Side-chain swaps in a minibinder against a Marchantiales SKP1 protein

The target is the SKP1 component POZ domain-containing protein from Marchantiales.

Target sequence: MGELQFQSQYRARVKEHKPIILKTRDHDLLEVDEDVAYECLTIQAMSKQLGPKNDPPVRVFMVPLSTKLLKSIIDYCKFQVEWREFVHDNPSESQKAKLKAWDAQYEKLDFNSICDLLLAASYMDVPAMTKMLSKLASTRMPRGAKENRKDPKGDGSSTQSS

Starting binder sequence: MSKKIKEFKKLIEKEMSDILNEKSSSPEEIQEKIIRILEFMEEANEKKDFYKALEENPELVDFFINELLKSIKKLKKKLL

In silico complex, binder last:
């Protein structure tokens, strides 16, 4: 009850400050709730540069991301905001499983898509996403398949006749 | 042997160096450089020779990603 009441008051304050508009390199405009946008530490820093005296009624920040990449970043940030509302310092086994399932969806991406997202998440400075994608990029290389398939060369009975 | 890997590393370093060394003084010019780095990665996804090199050479993968991340960090510092 108090948690819901606090969230309701907090959201009313956020609406008074209006959502943040992110303009992509494709010239699309994405309207993002402030708390979601602030998961991107880069956006938080840009907003602080405006200062309280010059806070415009509509905040628009240019980001050098395609609309597709930005949407992927924002979806992750939405999950982080929603998850934070229900997670304490010691997450339950059910909560750990939900986090693991969320991260697992990225395991299905091809390597180059993971790298695109990693660079985008690094620019936007989304620390949890950057750490997850760095780990995936590190472990998703075709190296494992190449190393496992190494032909033994047969070492046939053909000796070098020492 | 590793001569092809060295050639790719030089290509990556030169591309990042060219972008970073271009004169840029406005936030828009710095963001354009970041766009070029992100597009460089995206275009590499479409190049058969580069994708094949990444598949064959995990140390090239680490170098590629780290070099682009370092360059983005440098440009972000100028932007923020």
């Amino acid at each position: 009850m108090g948690e819901l009441q606090f969230q309701s008051q907090y959201r009313a304050r956020v609406k008074e400050h209006k959502p943040i508009i992110l303009k992509t390199r494709d010239h699309d405009l994405l309207e993002v709730d402030e708390d979601v946008a602030y998961e991107c530490l880069t956006i938080q820093a840009m907003s602080k540069q405006l200062g309280p005296k010059n806070d415009p009624p509509v905040r628009v920040f240019m980001v050098p991301l395609s609309t597709k990449l930005l949407k992927s970043i924002i979806d992750y940030c939405k999950f982080q905001v929603e998850w934070r509302e229900f997670v304490h310092d010691n997450p339950s086994e059910s909560q750990k499983a939900k986090l693991k399932a969320w991260d697992a969806q990225y395991e299905k991406l091809d390597f180059n898509s993971i790298c695109d997202l990693l660079l985008a998440a690094s620019y936007m400075d989304v620390p949890a996403m950057t750490k997850m994608l760095s780990k995936l990029a590190s472990t998703r290389m075709p190296r494992g398949a190449k190393e496992n398939r190494k032909d033994p060369k047969g070492d046939g009975s053909s000796t070098q006749s020492s | 042997m590793s001569k092809k890997i060295k050639e790719f590393k030089k290509l990556i370093e030169k591309e990042m160096s060219d972008i970073l060394n271009e004169k840029s003084s406005s936030p828009e010019e710095i963001q354009e450089k970041i766009i070029r780095i992100l597009e460089f990665m995206e275009e590499a996804n479409e190049k058969k020779d580069f994708y094949k090199a990444l598949e064959e050479n995990p140390e090239l993968v680490d170098f590629f990603i780290n070099e682009l991340l370092k360059s983005i960090k440098k440009l972000k510092k100028k932007l923020l």

Every structure and outcome here reflects a computational prediction of the interface, and none comes from a bench experiment.

1. I72V is predicted to diminish binding relative to the starting design, our first reference. The binder's I72, on helix 4, rests against target L119 and Y123, whereas the valine mutant cannot be placed reliably on the target. Valine keeps the branched shape but is one carbon shorter, so the position may need isoleucine's full reach. I72 stays.

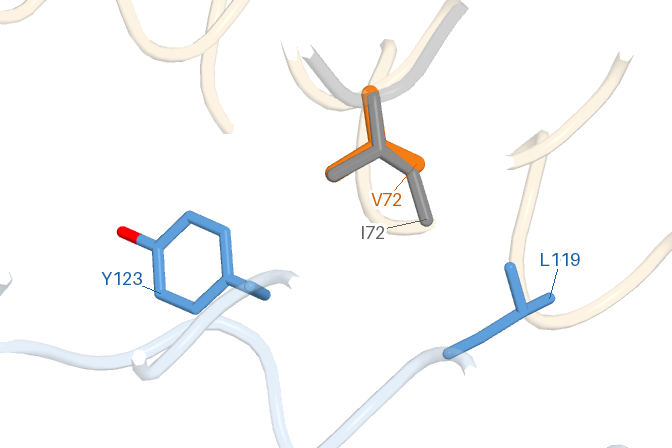
I72V beside target L119 and Y123, with the old side chain in gray, the new one in orange and target residues in blue. Throughout, dashed lines are the polar contacts of just the one model drawn; the description keeps to bonds found in a majority of the models.

2. L54F leaves predicted binding essentially unchanged. The leucine, on binder helix 3, only grazes target F111 and N112, and the phenylalanine makes similarly faint contact with target P142. Neither seems to bury enough surface to matter, and the swap is not kept.

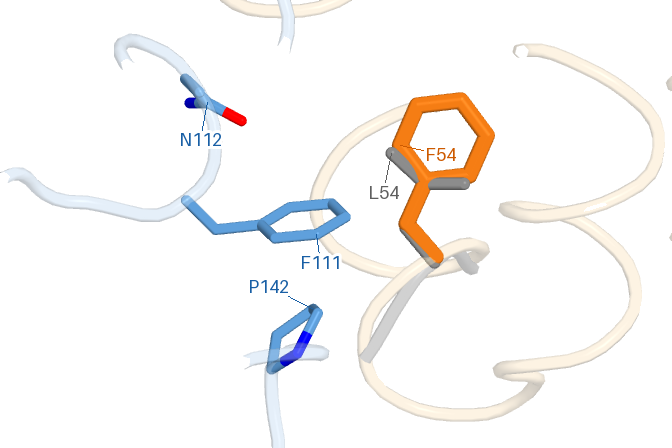
L54F with target F111, N112 and P142.

3. Together, E39K+L69F+L80W are predicted to diminish binding. In the reference, binder E39 brushes target R25 and binder L69 lies against target L119. The binder's terminal L80 contacts target T42 and A45, while its backbone hydrogen-bonds to target Q49. The mutant has no dependable docking arrangement. Lysine could repel the arginine, or the aromatic rings could crowd sites that fit leucine, but the effects cannot be separated. All three are dropped.

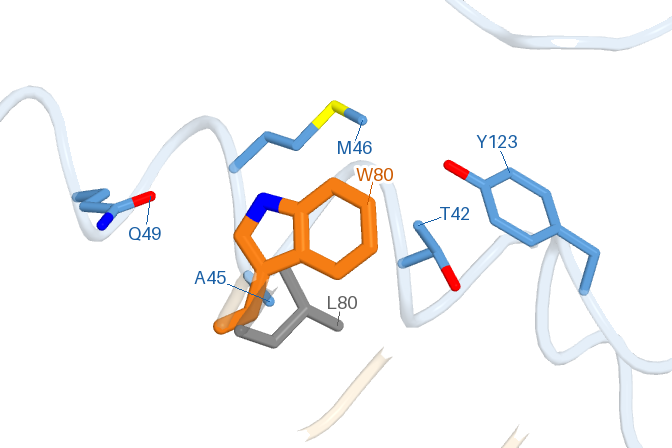
L80W among target T42, A45, M46, Q49 and Y123.

4. With I65R, binding is predicted to diminish sharply. The isoleucine on binder helix 4 sits against target C115, and the mutant's position on the target is uncertain. A likely reason is that arginine brings a charge into a nonpolar patch, where it would shed water without finding a partner. The reference stands.

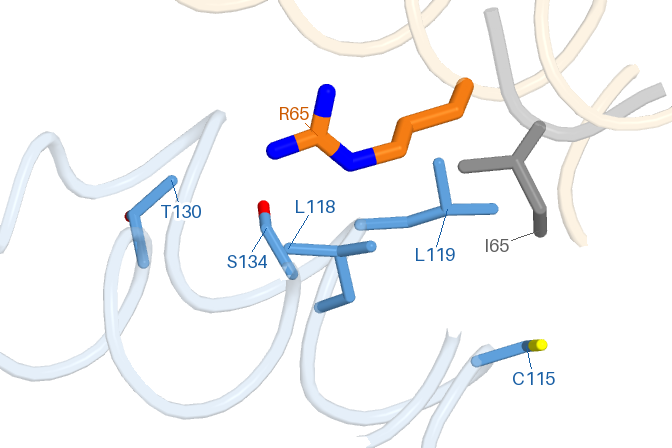
I65R overlaid on the reference pose, near target C115, L118 and L119.

5. N45A is predicted to boost binding. The asparagine on binder helix 2 hydrogen-bonds to target N112 and D116. Alanine gives up those bonds but still touches N112, and binder E42 now lies close to the like-charged target D116. These contacts do not explain the gain, though exposed hydrogen bonds are often worth little and alanine generally favors a helix more than asparagine does. This mutant becomes the reference.

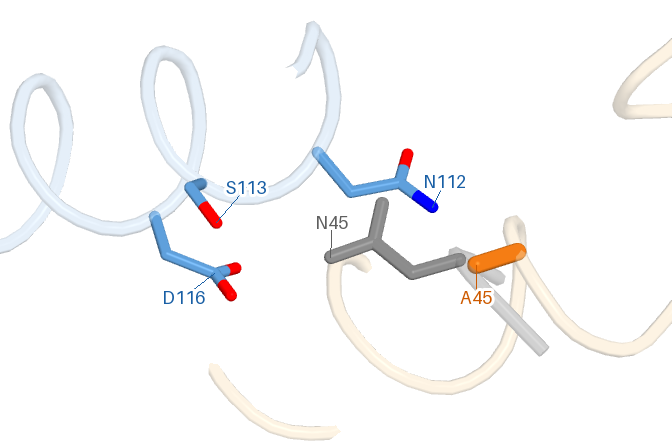
N45A next to target N112, S113 and D116.

6. The charge reversal E55K is predicted to diminish binding. Binder E55, on helix 3, leans on target M141 in the reference, while lysine merely skims target P142. The glutamate has no salt bridge to the target to lose, so the cost may come from the lost M141 contact or from altered charge balance within the binder. E55 is retained.

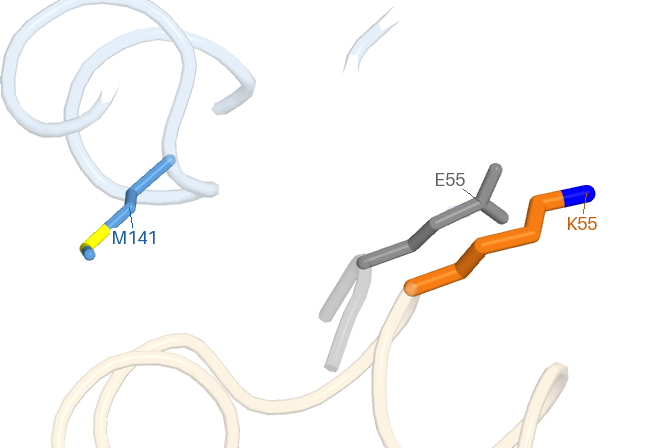
E55K alongside target M141.

7. P58T is predicted to diminish binding greatly. The proline sits at the start of binder helix 4 and meets target P142; with threonine, no trustworthy complex emerges. Proline restricts the backbone and suits the first turn of a helix, so it may help set the angle at which helix 4 approaches the target. The swap is discarded.

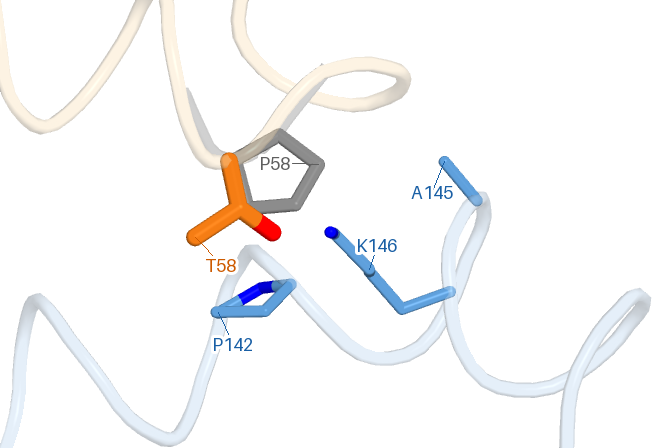
P58T superimposed on the reference pose, with target P142, A145 and K146.

8. For L68W, the prediction is strongly diminished binding. Binder L68, on helix 4, presses against target L119, as do binder L38, L69 and I72 in the starting design. The mutant finds no well-defined placement, plausibly because the bulky indole cannot fit among side chains converging on the same leucine. L68 stays.

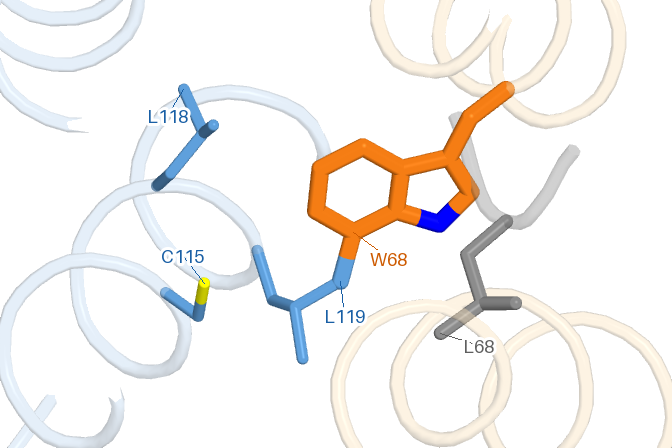
L68W facing target C115, L118 and L119.

9. N57Y is predicted to diminish binding severely. Binder N57 lies in the loop before helix 4 and has no lasting contact with the target, yet the tyrosine mutant cannot be docked with confidence. Contacts offer no explanation. Asparagine can adopt turn geometries that are less comfortable for most residues, so the loop's shape may depend on it. The reference is unchanged.

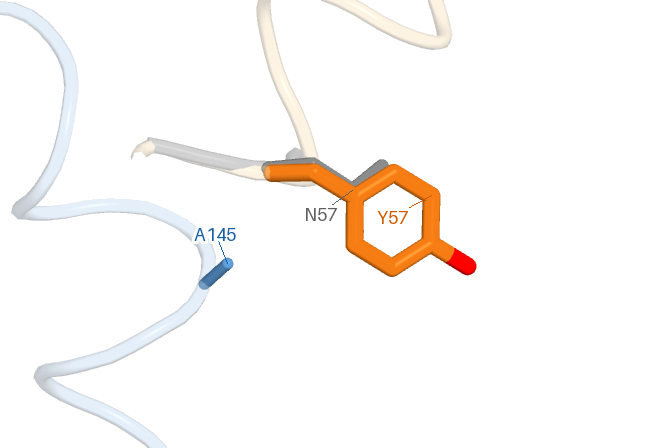
N57Y laid over the reference pose, near target A145.

10. L68I is predicted to diminish binding by a wide margin. The binder's leucine contacts target L119, but its isomer leaves the complex unresolved. Isoleucine has the same volume and branches closer to the backbone. Taken with L68W, this suggests that the site depends on leucine's particular shape as well as its hydrophobicity, and leucine is kept.

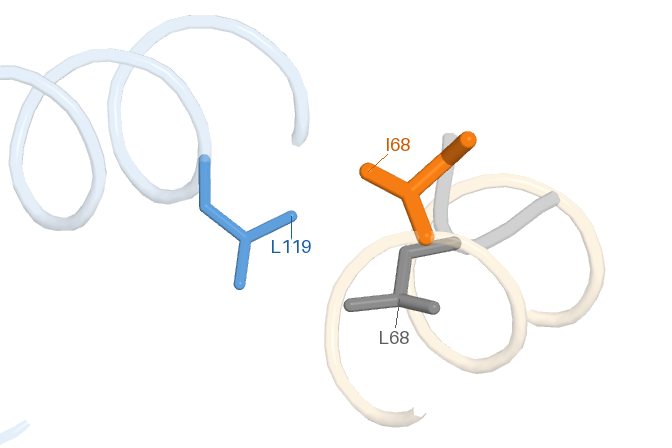
L68I beside target L119.

11. With E55V, predicted binding is greatly diminished. The reference has binder E55 against target M141, and the mutant has no reliable bound arrangement. Valine is short and less suited to a helix, but the long, helix-friendly lysine also lost ground. Glutamate's combination of reach and negative charge may therefore matter, and it remains in place.

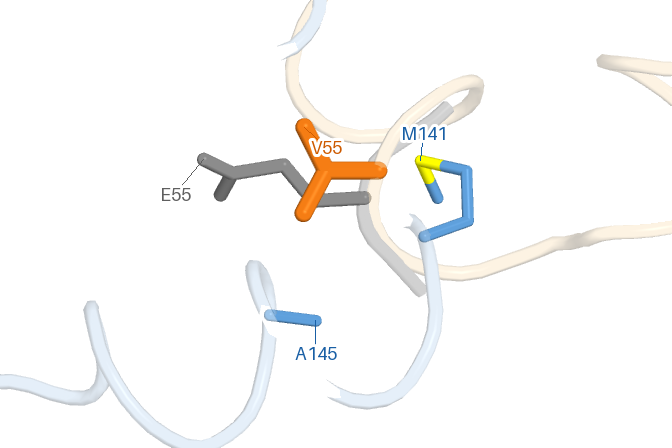
E55V with target M141 and A145.

12. E39D is predicted to boost binding substantially. On binder helix 2, glutamate makes only glancing contact with target R25, whereas aspartate forms a salt bridge with it. Binder E42 gives up its own bridge to R25 and settles against target D116. The net charge is the same, so the gain probably comes from geometry, with the shorter side chain holding its carboxylate where the arginine can use it. The reference now carries N45A+E39D.

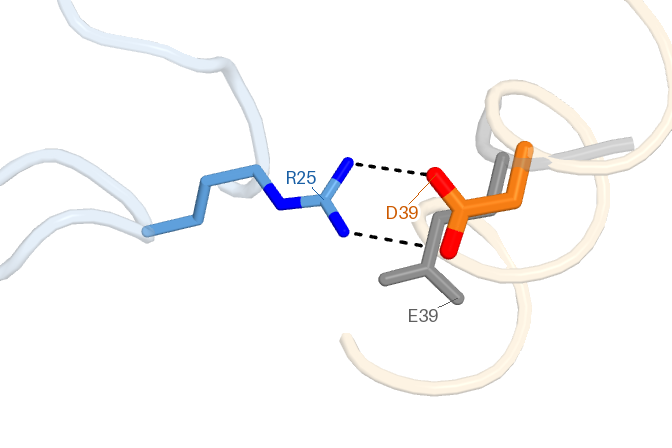
E39D next to target R25.

13. P58I is predicted to diminish binding steeply. In the current reference, binder P58 has no persistent target contact, yet replacing it makes the docking uncertain. Both polar threonine and nonpolar isoleucine fare badly here, which points to a backbone role for proline, although their shared branching near the backbone could also be responsible. P58 is kept.

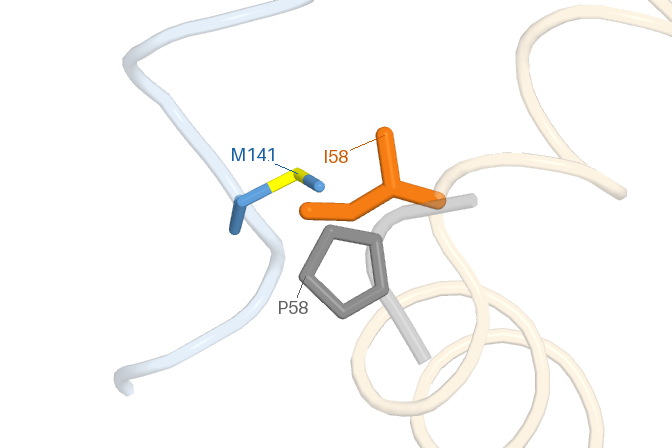
P58I overlaid on the reference pose, with target M141.

14. The triple mutant E42K+E55F+I65H is predicted to diminish binding heavily. Beforehand, binder E42 touches the like-charged target D116, binder E55 grazes target P142, and binder I65 rests on target C115. Afterward, there is no credible placement. Lysine near D116 looks reasonable on charge alone, but it arrives with swaps at two positions that have already proved sensitive, so its own effect is unknown. None is carried forward.

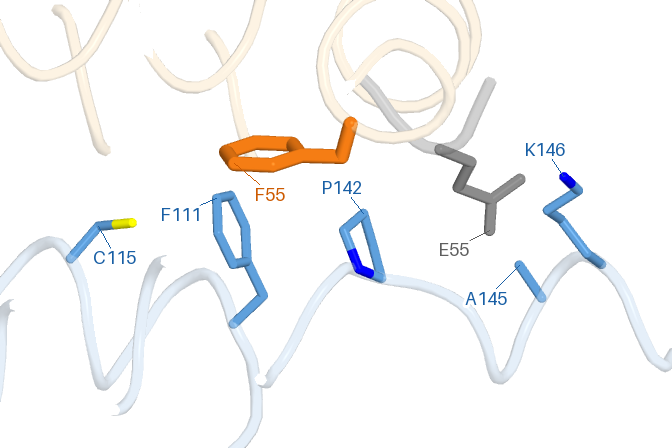
E55F superimposed on the reference pose, with target F111, C115, P142, A145 and K146.

15. I34V is predicted to boost binding. On binder helix 2, valine touches the same target residues as isoleucine, P64 and Y123. The differences appear elsewhere: binder Q31 gains contact with target M62 and a hydrogen bond to target Y123, binder L79 reaches target M46, and binder E42 no longer presses on target D116. The smaller side chain may let the helices seat more comfortably. V34 joins the reference.

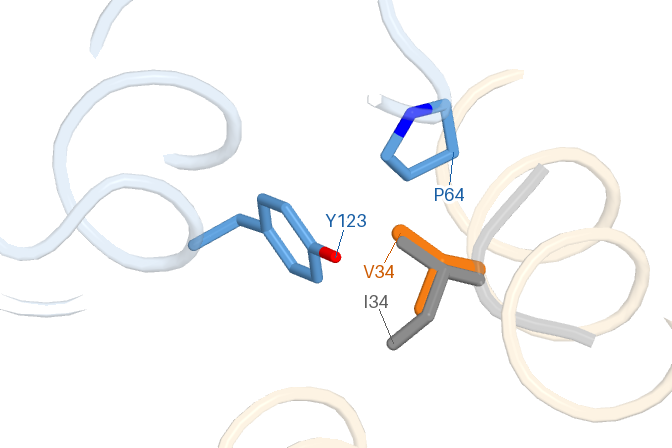
I34V beside target P64 and Y123.

16. In combination, M41N+A45L+I65M are predicted to boost binding. Binder M41 contacts target N112, C115 and L119; asparagine keeps L119 and adds a hydrogen bond to target D116. At binder position 45, leucine extends alanine's contact with target N112 to F111 and C115. At binder position 65, methionine keeps target C115 and trades F111 for L118 and L119. The swaps appear to share out the nonpolar surface differently while giving D116 a polar partner, but none can be credited alone. All three enter the reference.

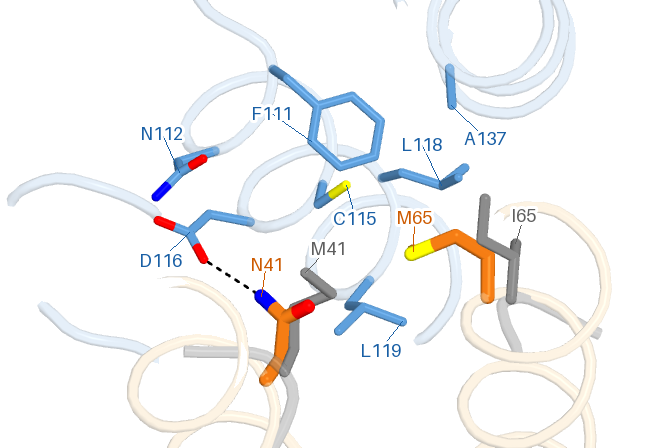
M41N and I65M amid target F111, N112, C115, D116, L118 and L119.

17. The reversion M65I makes no appreciable difference to predicted binding. The binder's methionine lies against target C115, L118 and L119, while isoleucine covers target F111 and C115. Either nonpolar side chain seems adequate, which suggests that the previous gain owes more to M41N, A45L or both. The reference keeps M65.

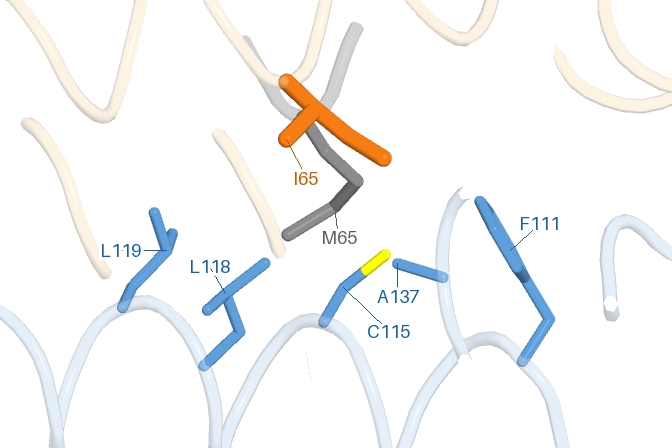
M65I with target F111, C115, L118, L119 and A137.

The best design overall is mutant 16, which carries I34V+E39D+M41N+N45L+I65M relative to the start. Its interface is modelled with confidence, and its predicted binding is much better than the starting design's.

Final binder sequence: MSKKIKEFKKLIEKEMSDILNEKSSSPEEIQEKVIRILDFNEEALEKKDFYKALEENPELVDFFMNELLKSIKKLKKKLL

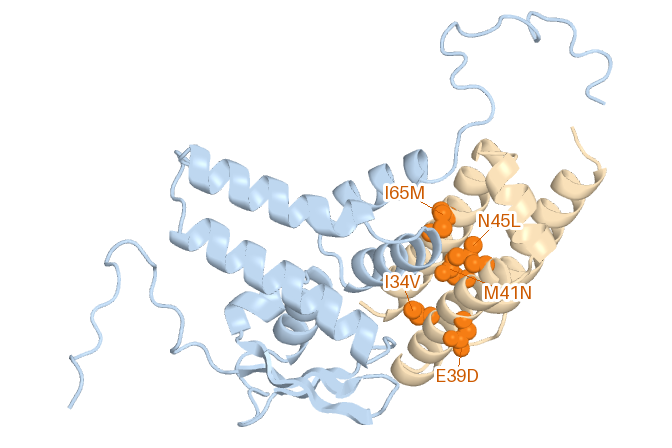
The whole final complex, with the target in pale blue, the binder in pale orange and the side chains that differ from the start as orange spheres.

For this target, the predictions favor a closely fitted aliphatic surface around its L119 and Y123. Binder L38, L68, L69 and I72 gather on L119, while binder V34, I72 and L79 meet Y123. Small differences in shape count: leucine is preferred at 68, isoleucine over valine at 72, and valine over isoleucine at 34. The adjoining target patch at F111 and C115 is covered by binder L45, Y51, V61 and position 65, where methionine and isoleucine serve about equally well.

Around that core, the favored design has well-placed polar groups. The clearest case is a short acid at binder position 39, paired with target R25. Binder N41 hydrogen-bonds to target D116, though its benefit is not separated from that of L45. Binder Q31 hydrogen-bonds to target Y123 and the M62 backbone, and binder K76 forms a salt bridge with target D125 and hydrogen bonds nearby. Neither Q31 nor K76 is ever swapped, so their importance is inferred from contacts alone.

The predictions argue against arginine at binder position 65, tryptophan or isoleucine at 68, and lysine or valine in place of E55. They also favor leaving the binder's N57 and P58 alone, since these residues may shape the turn into helix 4 even when they have little contact with the target.